# Shaping an antibody interface against a gene transfer agent family protein

An arginine projects from one helix of the target, a gene transfer agent family protein from Alphaproteobacteria, and meets both aspartates and phenylalanines on the starting antibody Fv. All structures and binding changes described here are computed predictions, not measurements.

Target sequence: MLLGDIIAHLDDEAVAAEALVQLDDLVLLGRVRDASSQAGVAPGAFAARAVRLFSDGAADEDWITMLGIMGQSAEPGLACLRRMVEFALRPPERSQTCEHGH

Starting design: VH: QITLKESGPTLVKPTQTLTLTCTFSGFSQSTIRTNDSWIRQPPGKALEWLALIRFDDKTVNNPSLKSRLTVTKDTSKNQVVLTMTNMDPVDTATYYCARREKGGAFAYWGQGTLVTVSS VL: DIQMTQSPSSLSTSVGDRVTITCRASQGIFDDFAWYQQKPGKAPKLLIYEISKLQSGVASRFSGSGSGTDFTFTISSLQPEDVATYFCQQDFRYPYTFGQGTKLEIK

The two are predicted to dock like this:
């Protein structure tokens, strides 16, 4: 299963909502519900957005790290979703990651 | 520099199929995961997003036009192609291709091509 | 579909004035929101993305703010070259949608 295939599958809000439940992580789900409620959207929309943000914005290093996570997991799709959602829940502060050779 | 250029017919008749090609030039192979979209603007009216094709070849069409739109990519030519079936005079618009890059909205646009649909 | 409603539809003001344009989304869109400038016969130009981030090469007199469903675009001191149509856009959900535009003119 390629990372691109996981991203394409989870970019669907209904699929992402089901995958959130399948994580079986009540603490994480609670954080997602809080963030999505504040934004006026469903948890599945938050999760699908988290996947899209990774797809659109991940540096090559982030992509390689995700591939490593997939290789170590019995459920690569859920492991990827967890990491993408956790990243989306982080505060917006970040160091500049622009490539110097644009 | 990245540039985008739309090409194709400027006049089509009702019921005909429109094929437009967007050619990308000047981009680096190290440019990460981008999405390329087709967007149109009828004269004097709002922009309407039509479809996209992602770096992983997944496509998404505007549901209002879903059955009429096909987007394909030819990476060997650095091209994205829009096919739109059953053209009607209401489809008269300037058609743009646009690229969405990391962390942003549509940062790059082609110049646009006016497509007129009339008998 | 998420509707993007701009106000006002047109605006006429003087060089040096502060310009404010608002945009309301029909539902929450996080910060998946941008402002564009379009001059007659030209392609749109991205000014602001992620609500408040200024695109490279865009003058600092342009700014954006807001959250949730209510967003504001500001020109701190209007210049003659700012005559254009301005519009907002959401990229949270498909189909991506644009506001109808605000035509800005100088008296």
């Amino acid at each position: 299963m390629l990372l691109g295939d996981i991203i394409a599958h989870l970019d669907d809000e209904a699929v992402a909502a089901e995958a959130l439940v399948q994580l079986d992580d009540l603490v994480l789900l609670g954080r997602v519900r809080d963030a999505s409620s504040q934004a006026g959207v469903a948890p599945g929309a938050f999760a699908a957005r988290a996947v899209r943000l990774f797809s659109d914005g991940a540096a090559d290093e982030d992509w390689i790290t995700m591939l490593g996570i997939m290789g170590q997991s019995a459920e690569p799709g859920l492991a990827c979703l967890r990491r993408m959602v956790e990243f989306a829940l982080r505060p917006p502060e970040r160091s500049q990651t622009c490539e110097h050779g644009h | 520099q990245i540039t985008l250029k739309e090409s194709g017919p400027t006049l089509v008749k009702p019921t005909q199929t429109l094929t437009l090609t967007c050619t990308f030039s000047g981009f680096s192979q190290s440019t990460i995961r981008t999405n390329d979209s087709w967007i149109r603007q009828p004269p004097g009216k709002a922009l309407e997003w039509l479809a996209l094709i992602r770096f992983d070849d997944k496509t998404v069409n505007n549901p209002s036009l879903k059955s009429r739109l096909t987007v394909t990519k030819d990476t060997s030519k650095n091209q994205v192609v829009l096919t739109m079936t059953n053209m009607d005079p209401v489809d008269t618009a300037t058609y743009y291709c646009a690229r969405r890059e990391k962390g942003g909205a549509f940062a790059y646009w082609g110049q646009g091509t006016l497509v007129t649909v009339s008998s | 579909d998420i509707q993007m409603t701009q106000s006002p539809s047109s605006l006429s003001t003087s060089v040096g004035d502060r310009v404010t344009i608002t945009c309301r989304a029909s539902q929450g869109i996080f910060d998946d929101f941008a402002w564009y400038q379009q001059k007659p016969g030209k392609a749109p130009k991205l000014l602001i993305y992620e609500i408040s981030k200024l695109q490279s090469g865009v003058a600092s007199r342009f700014s954006g703010s807001g959250s949730g469903t209510d967003f504001t675009f500001t020109i701190s001191s209007l210049q003659p070259e700012d005559v254009a149509t301005y519009f907002c856009q959401q990229d949270f959900r498909y189909p991506y949608t644009f506001g109808q535009g605000t035509k800005l003119e100088i008296k």

The prefixes H: and L: mark the binder's heavy and light chains, and unprefixed residues belong to the target. Numbering is sequential along each chain. Every step modifies the current lead, initially the starting design, and only improvements carry forward.

## Step 1

Here H:R54G/H:R100N/L:D31P sharply lowers predicted binding. The original side chains form salt bridges with D11, D56 and R49, respectively, and the variant cannot be placed reliably on the target. Lost charge pairing is a likely cause, although glycine and proline may also disturb the loops.

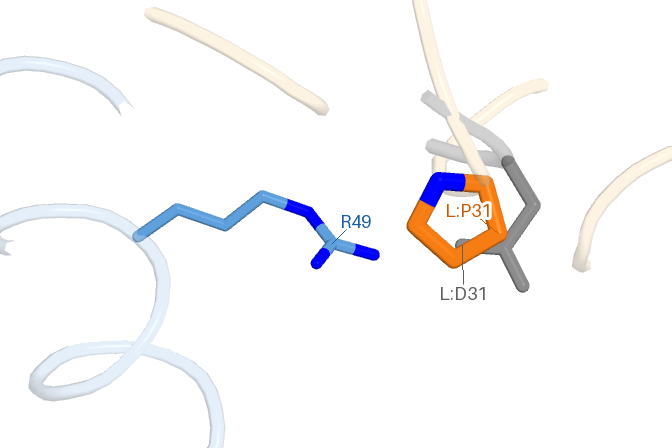
L:D31P beside R49, with the old side chain gray, the new one orange and the target blue. Dashes in these pictures mark polar contacts in a single prediction; the text follows the consensus of the predictions, so the two can differ.

## Step 2

Applied to the current lead, H:R54K/H:K102R/L:D91G favors binding in the model and carries forward. In CDR-H2, lysine exchanges arginine's salt bridge to D11 for packing against A8 and D11 and hydrogen bonds to their backbones. H:R102 only grazes D56 and G57, whereas lysine rested on G57; L:91 makes no lasting contact either way.

The binder shifts: H:F55 moves from W63 to G4, H:D56 replaces H:K58 against A8, H:R100 nears R52, and H:N35 loses its hydrogen bond to D56. Lysine's compact tip may suit the backbone carbonyls, but no replacement is tested alone.

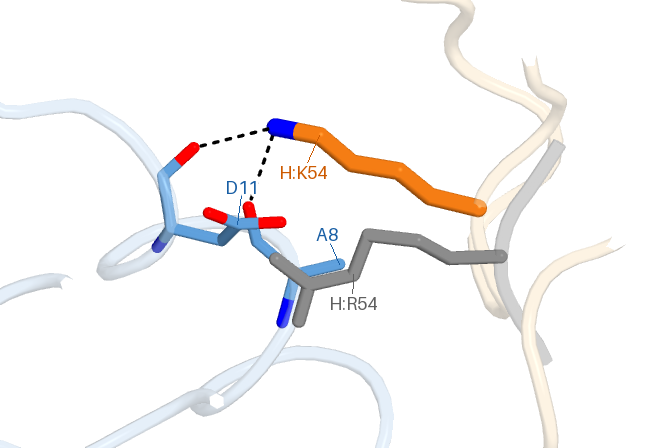
H:R54K beside A8 and D11.

## Step 3

Where H:R33I/L:F30W/L:R93E is made, predicted affinity falls steeply, and no dependable complex emerges. Isoleucine cannot reproduce H:R33's salt bridge to D60 or its side-chain bond to the A58 backbone. Tryptophan may crowd L:F30's seat on A39, V41, F46 and R49, while glutamate probably repels E13, the partner of L:R93.

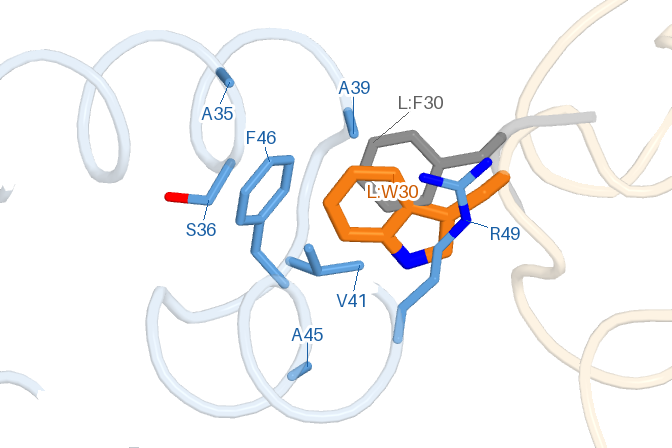
L:F30W among A39, V41, F46 and R49.

## Step 4

Should H:R33K/H:D56Q/L:D31W be made, recognition is expected to deteriorate greatly. The binder's placement becomes uncertain. Lysine retains charge but may not match arginine's fit against A58, D60 and W63. Glutamine alters an A8 contact, and tryptophan removes a charge paired with R49.

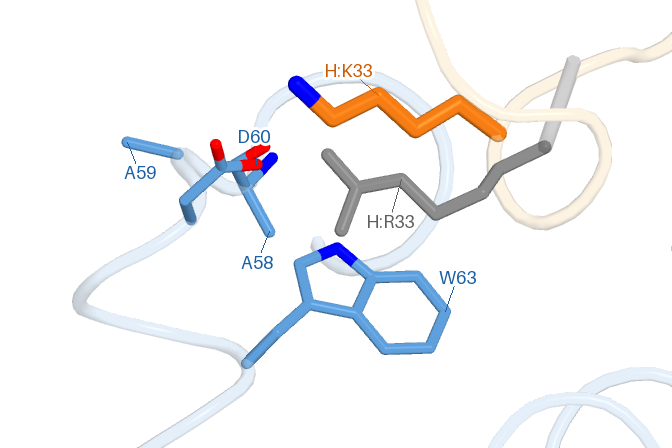
H:R33K near A58, D60 and W63.

## Step 5

Here H:F55G/H:R100N/L:Y94T greatly lowers computed binding, leaving no trustworthy arrangement. In the lead, H:F55 covers L2 and G4, H:R100 pairs with D56, and L:Y94 hydrogen-bonds to D11. The smaller replacements plausibly fall short of these partners.

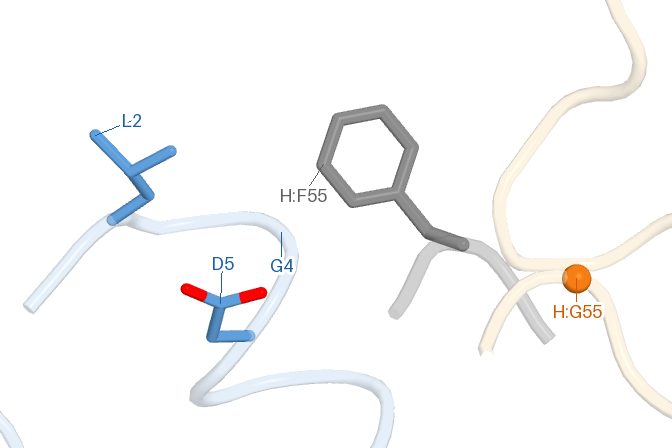
H:F55G beside L2, G4 and D5.

## Step 6

Applied to the current lead, L:F30L/L:R93S strongly disfavors predicted binding, and the complex is unresolved. Leucine remains hydrophobic but lacks the flat ring that lies against F46 and R49; serine cannot form the E13 salt bridge. Either loss could dominate.

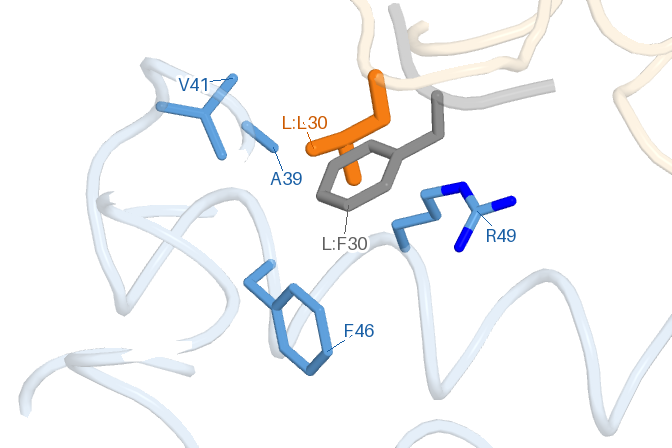
L:F30L among A39, V41, F46 and R49.

## Step 7

Where H:S30N/L:R93K/L:Y94S is made, modelled affinity drops. Lysine preserves the E13 salt bridge and H:30 stays unengaged, but serine loses tyrosine's packing and hydrogen bond at D11. Among other adjustments, H:K54 leaves A8 and forms a salt bridge with D11, while H:R33 releases A58. The missing tyrosine is the likeliest cause, though it is not isolated.

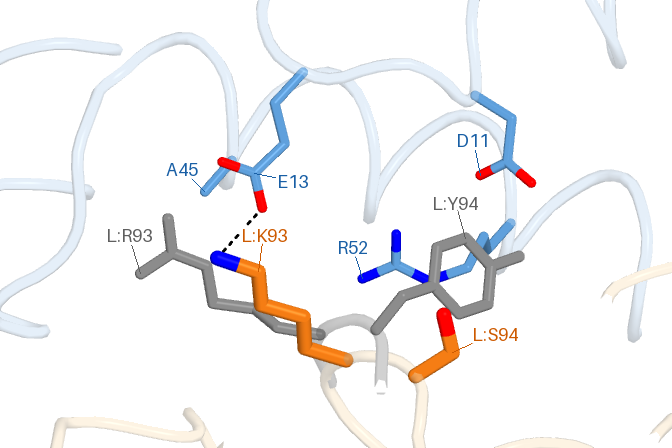
L:R93K/L:Y94S near D11, E13, A45 and R52.

## Step 8

Should H:E101S/L:D31K/L:R93Y be made, recognition is predicted to deteriorate severely, with no clear binding geometry. H:E101 merely brushes D56, so suspicion falls on the light chain: lysine confronts R49 with a like charge, and tyrosine forfeits the E13 salt bridge.

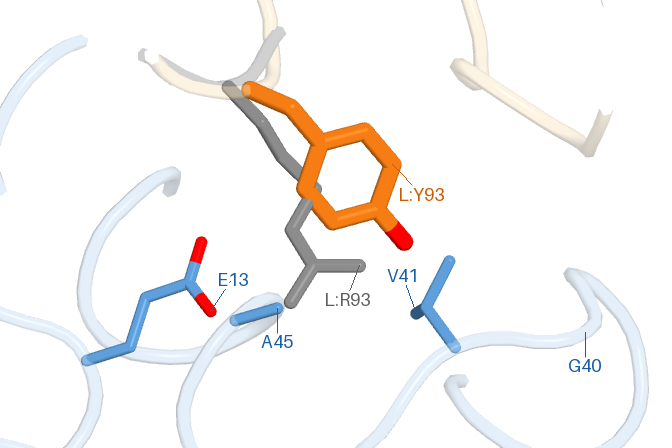
L:R93Y near E13, V41 and A45.

## Step 9

Here H:T31S/H:F55Y/L:F92L lowers predicted binding drastically, and the new contacts cannot be established. H:T31 has no stable partner, and tyrosine adds only a hydroxyl to the ring over L2 and G4. Leucine removes a ring lying against V41 and R49, which could also unsettle this residue's backbone bond to R52.

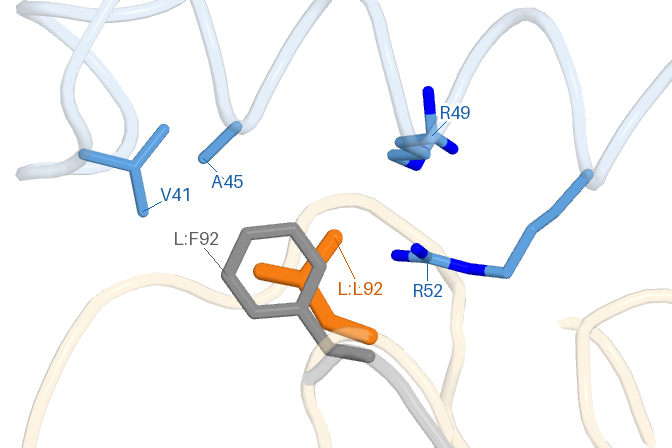
L:F92L beside V41, A45, R49 and R52.

## Step 10

Applied to the current lead, H:K54W/H:F55S/L:F30E heavily disfavors computed binding and yields no credible complex. It removes the lysine bonded to A8 and D11 and the ring covering L2 and G4. It also puts a carboxylate by V41 and F46, where shedding water is probably costly despite nearby R49.

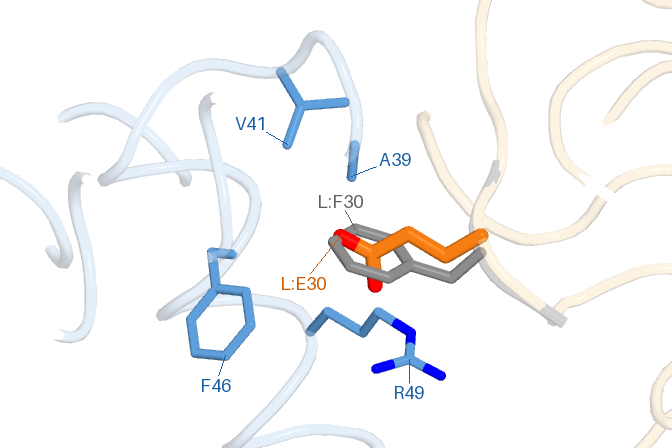
L:F30E among A39, V41, F46 and R49.

## Step 11

Where H:R102L/L:D32R is made, predicted affinity plunges and the binder's position is undefined. H:R102 only skims D56 and G57, whereas L:D32 lies against R49 in a salt bridge. Turning that attraction into repulsion is the more plausible explanation.

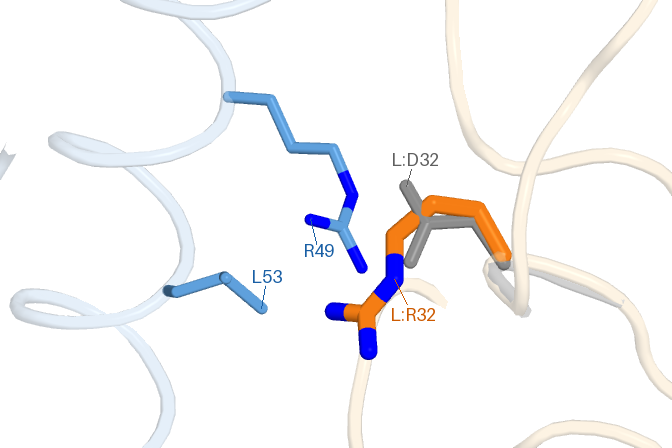
L:D32R near R49 and L53.

## Step 12

Should H:K54M/H:F55K be made, recognition is expected to deteriorate. Methionine cannot donate lysine's hydrogen bonds and scarcely reaches D11. H:K55 abandons the packing on L2 and G4, and H:D56 leaves A8, suggesting that CDR-H2 loosens as a unit.

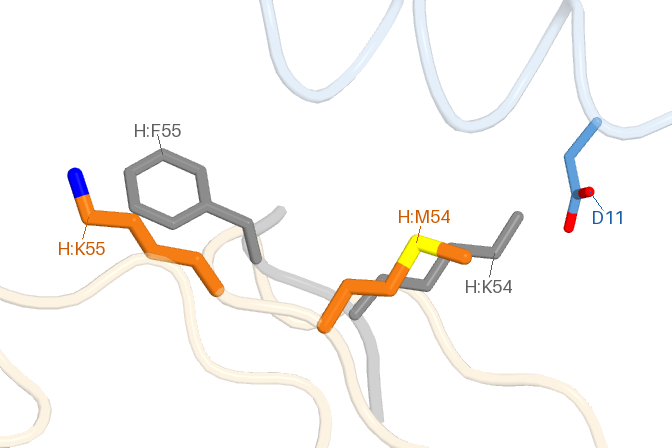
H:K54M/H:F55K near D11.

## Step 13

Here H:R100Q/L:D31W sharply lowers modelled binding, with no reliable placement. The neutral replacements cannot sustain the salt bridges to D56 and R49. Any relief of repulsion between H:R100 and R52 appears insufficient to compensate.

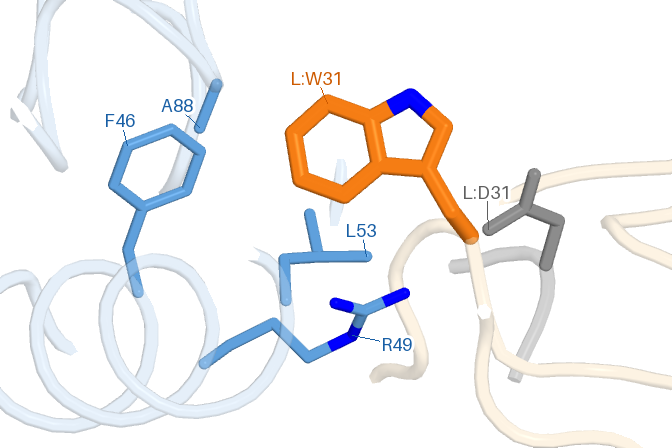
L:D31W near F46, R49, L53 and A88.

## Step 14

Applied to the current lead, H:F55Y/H:E101Y favors predicted binding and carries forward. The H:55 ring moves from L2 and G4 to G4 and D5, a more polar surface that may suit tyrosine. H:Y101, like the glutamate, hardly meets D56.

Elsewhere, H:I32 settles against W63 and the H:G103 backbone bonds to D56, while H:R33 loses its D60 salt bridge. Credit cannot be divided, but H:F55Y now seems an unlikely sole cause of the loss in step 9.

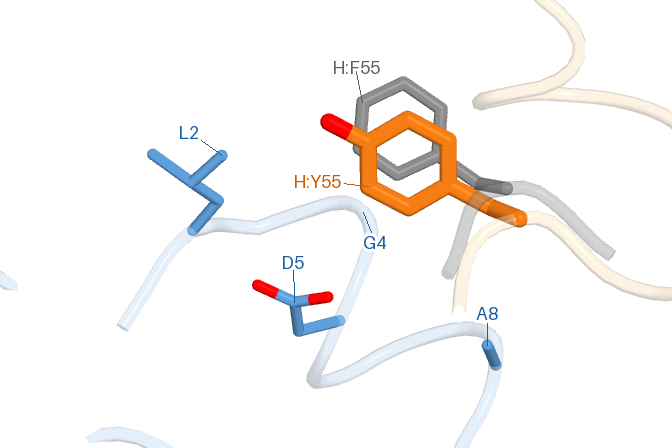
H:F55Y beside L2, G4, D5 and A8.

## Step 15

Where H:N35R/H:K58Y/L:F92L is made, computed affinity falls steeply and the geometry becomes uncertain. H:N35 and H:K58 only graze D11 and H9, respectively, though larger residues might crowd them. L:F92 rests on V41, A45 and R49; the recurrence of leucine from step 9 suggests that its ring matters.

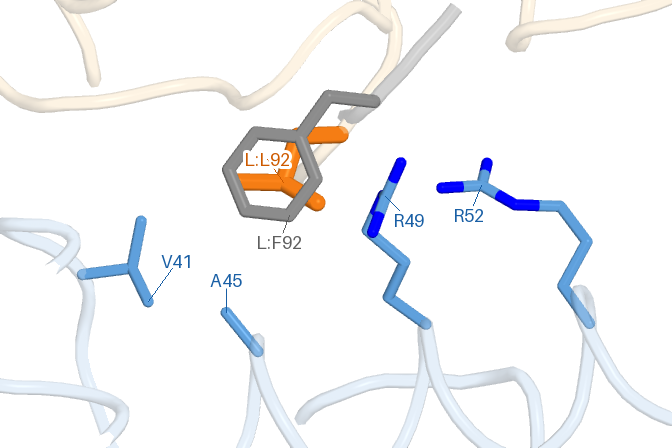
L:F92L near V41, A45, R49 and R52.

## Step 16

Should H:K58Y/L:D31N be made, recognition is predicted to deteriorate greatly. Tyrosine trades a glancing H9 contact for packing on A8 and a hydrogen bond to D11, while asparagine reduces the R49 salt bridge to a hydrogen bond. The binder shifts, separating H:I32 from W63 and breaking hydrogen bonds from H:R33 to S55 and H:K54 to D11. These losses apparently outweigh the local gains.

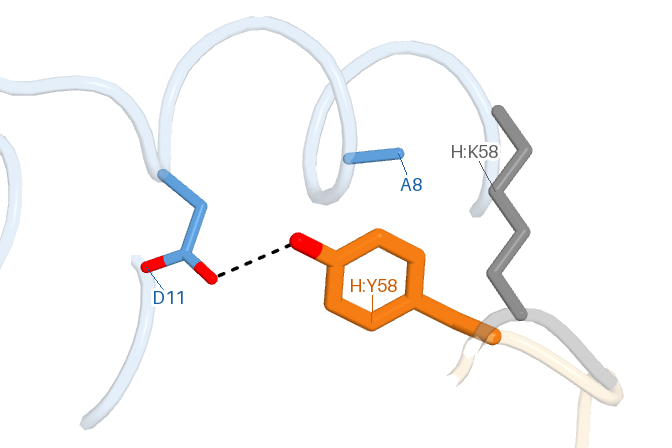
H:K58Y beside A8 and D11.

## The final design

The best design comes from step 14 and carries H:R54K/H:F55Y/H:E101Y/H:K102R/L:D91G. It is predicted to bind far better than the start, with moderate confidence in its interface.

Final sequence: VH: QITLKESGPTLVKPTQTLTLTCTFSGFSQSTIRTNDSWIRQPPGKALEWLALIKYDDKTVNNPSLKSRLTVTKDTSKNQVVLTMTNMDPVDTATYYCARRYRGGAFAYWGQGTLVTVSS VL: DIQMTQSPSSLSTSVGDRVTITCRASQGIFDDFAWYQQKPGKAPKLLIYEISKLQSGVASRFSGSGSGTDFTFTISSLQPEDVATYFCQQGFRYPYTFGQGTKLEIK

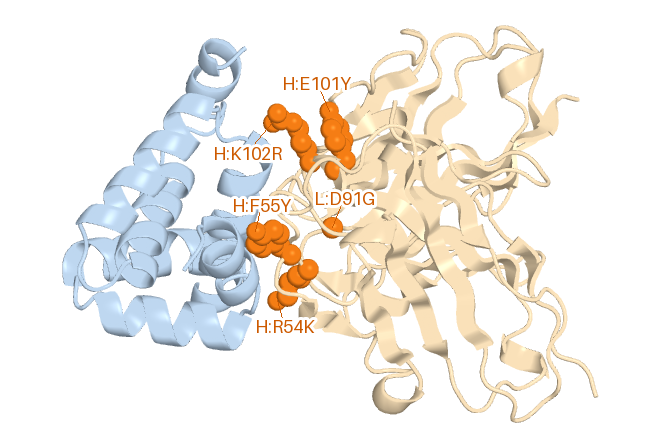
The final complex, with the target pale blue, the binder pale orange and changed side chains as orange spheres.

## What this target wants

The predictions favor surrounding R49 with acidic L:D31 and L:D32, and with phenylalanines at L:30 and L:92 that also cover the hydrophobic patch around V41. They favor positive side chains at L:93 for E13 and H:100 for D56, and tyrosine at L:94 for D11. The preferred heavy chain offers lysine at H:54 to the A8 and D11 backbones, a ring at H:55 to G4, and H:I32 and H:R33 to W63.

Because replacements come in groups, these assignments remain inferences. Taken together, the predictions argue against neutralizing or reversing the charges facing R49, D56 and E13, removing interface rings, and gaining a peripheral contact at the expense of established ones.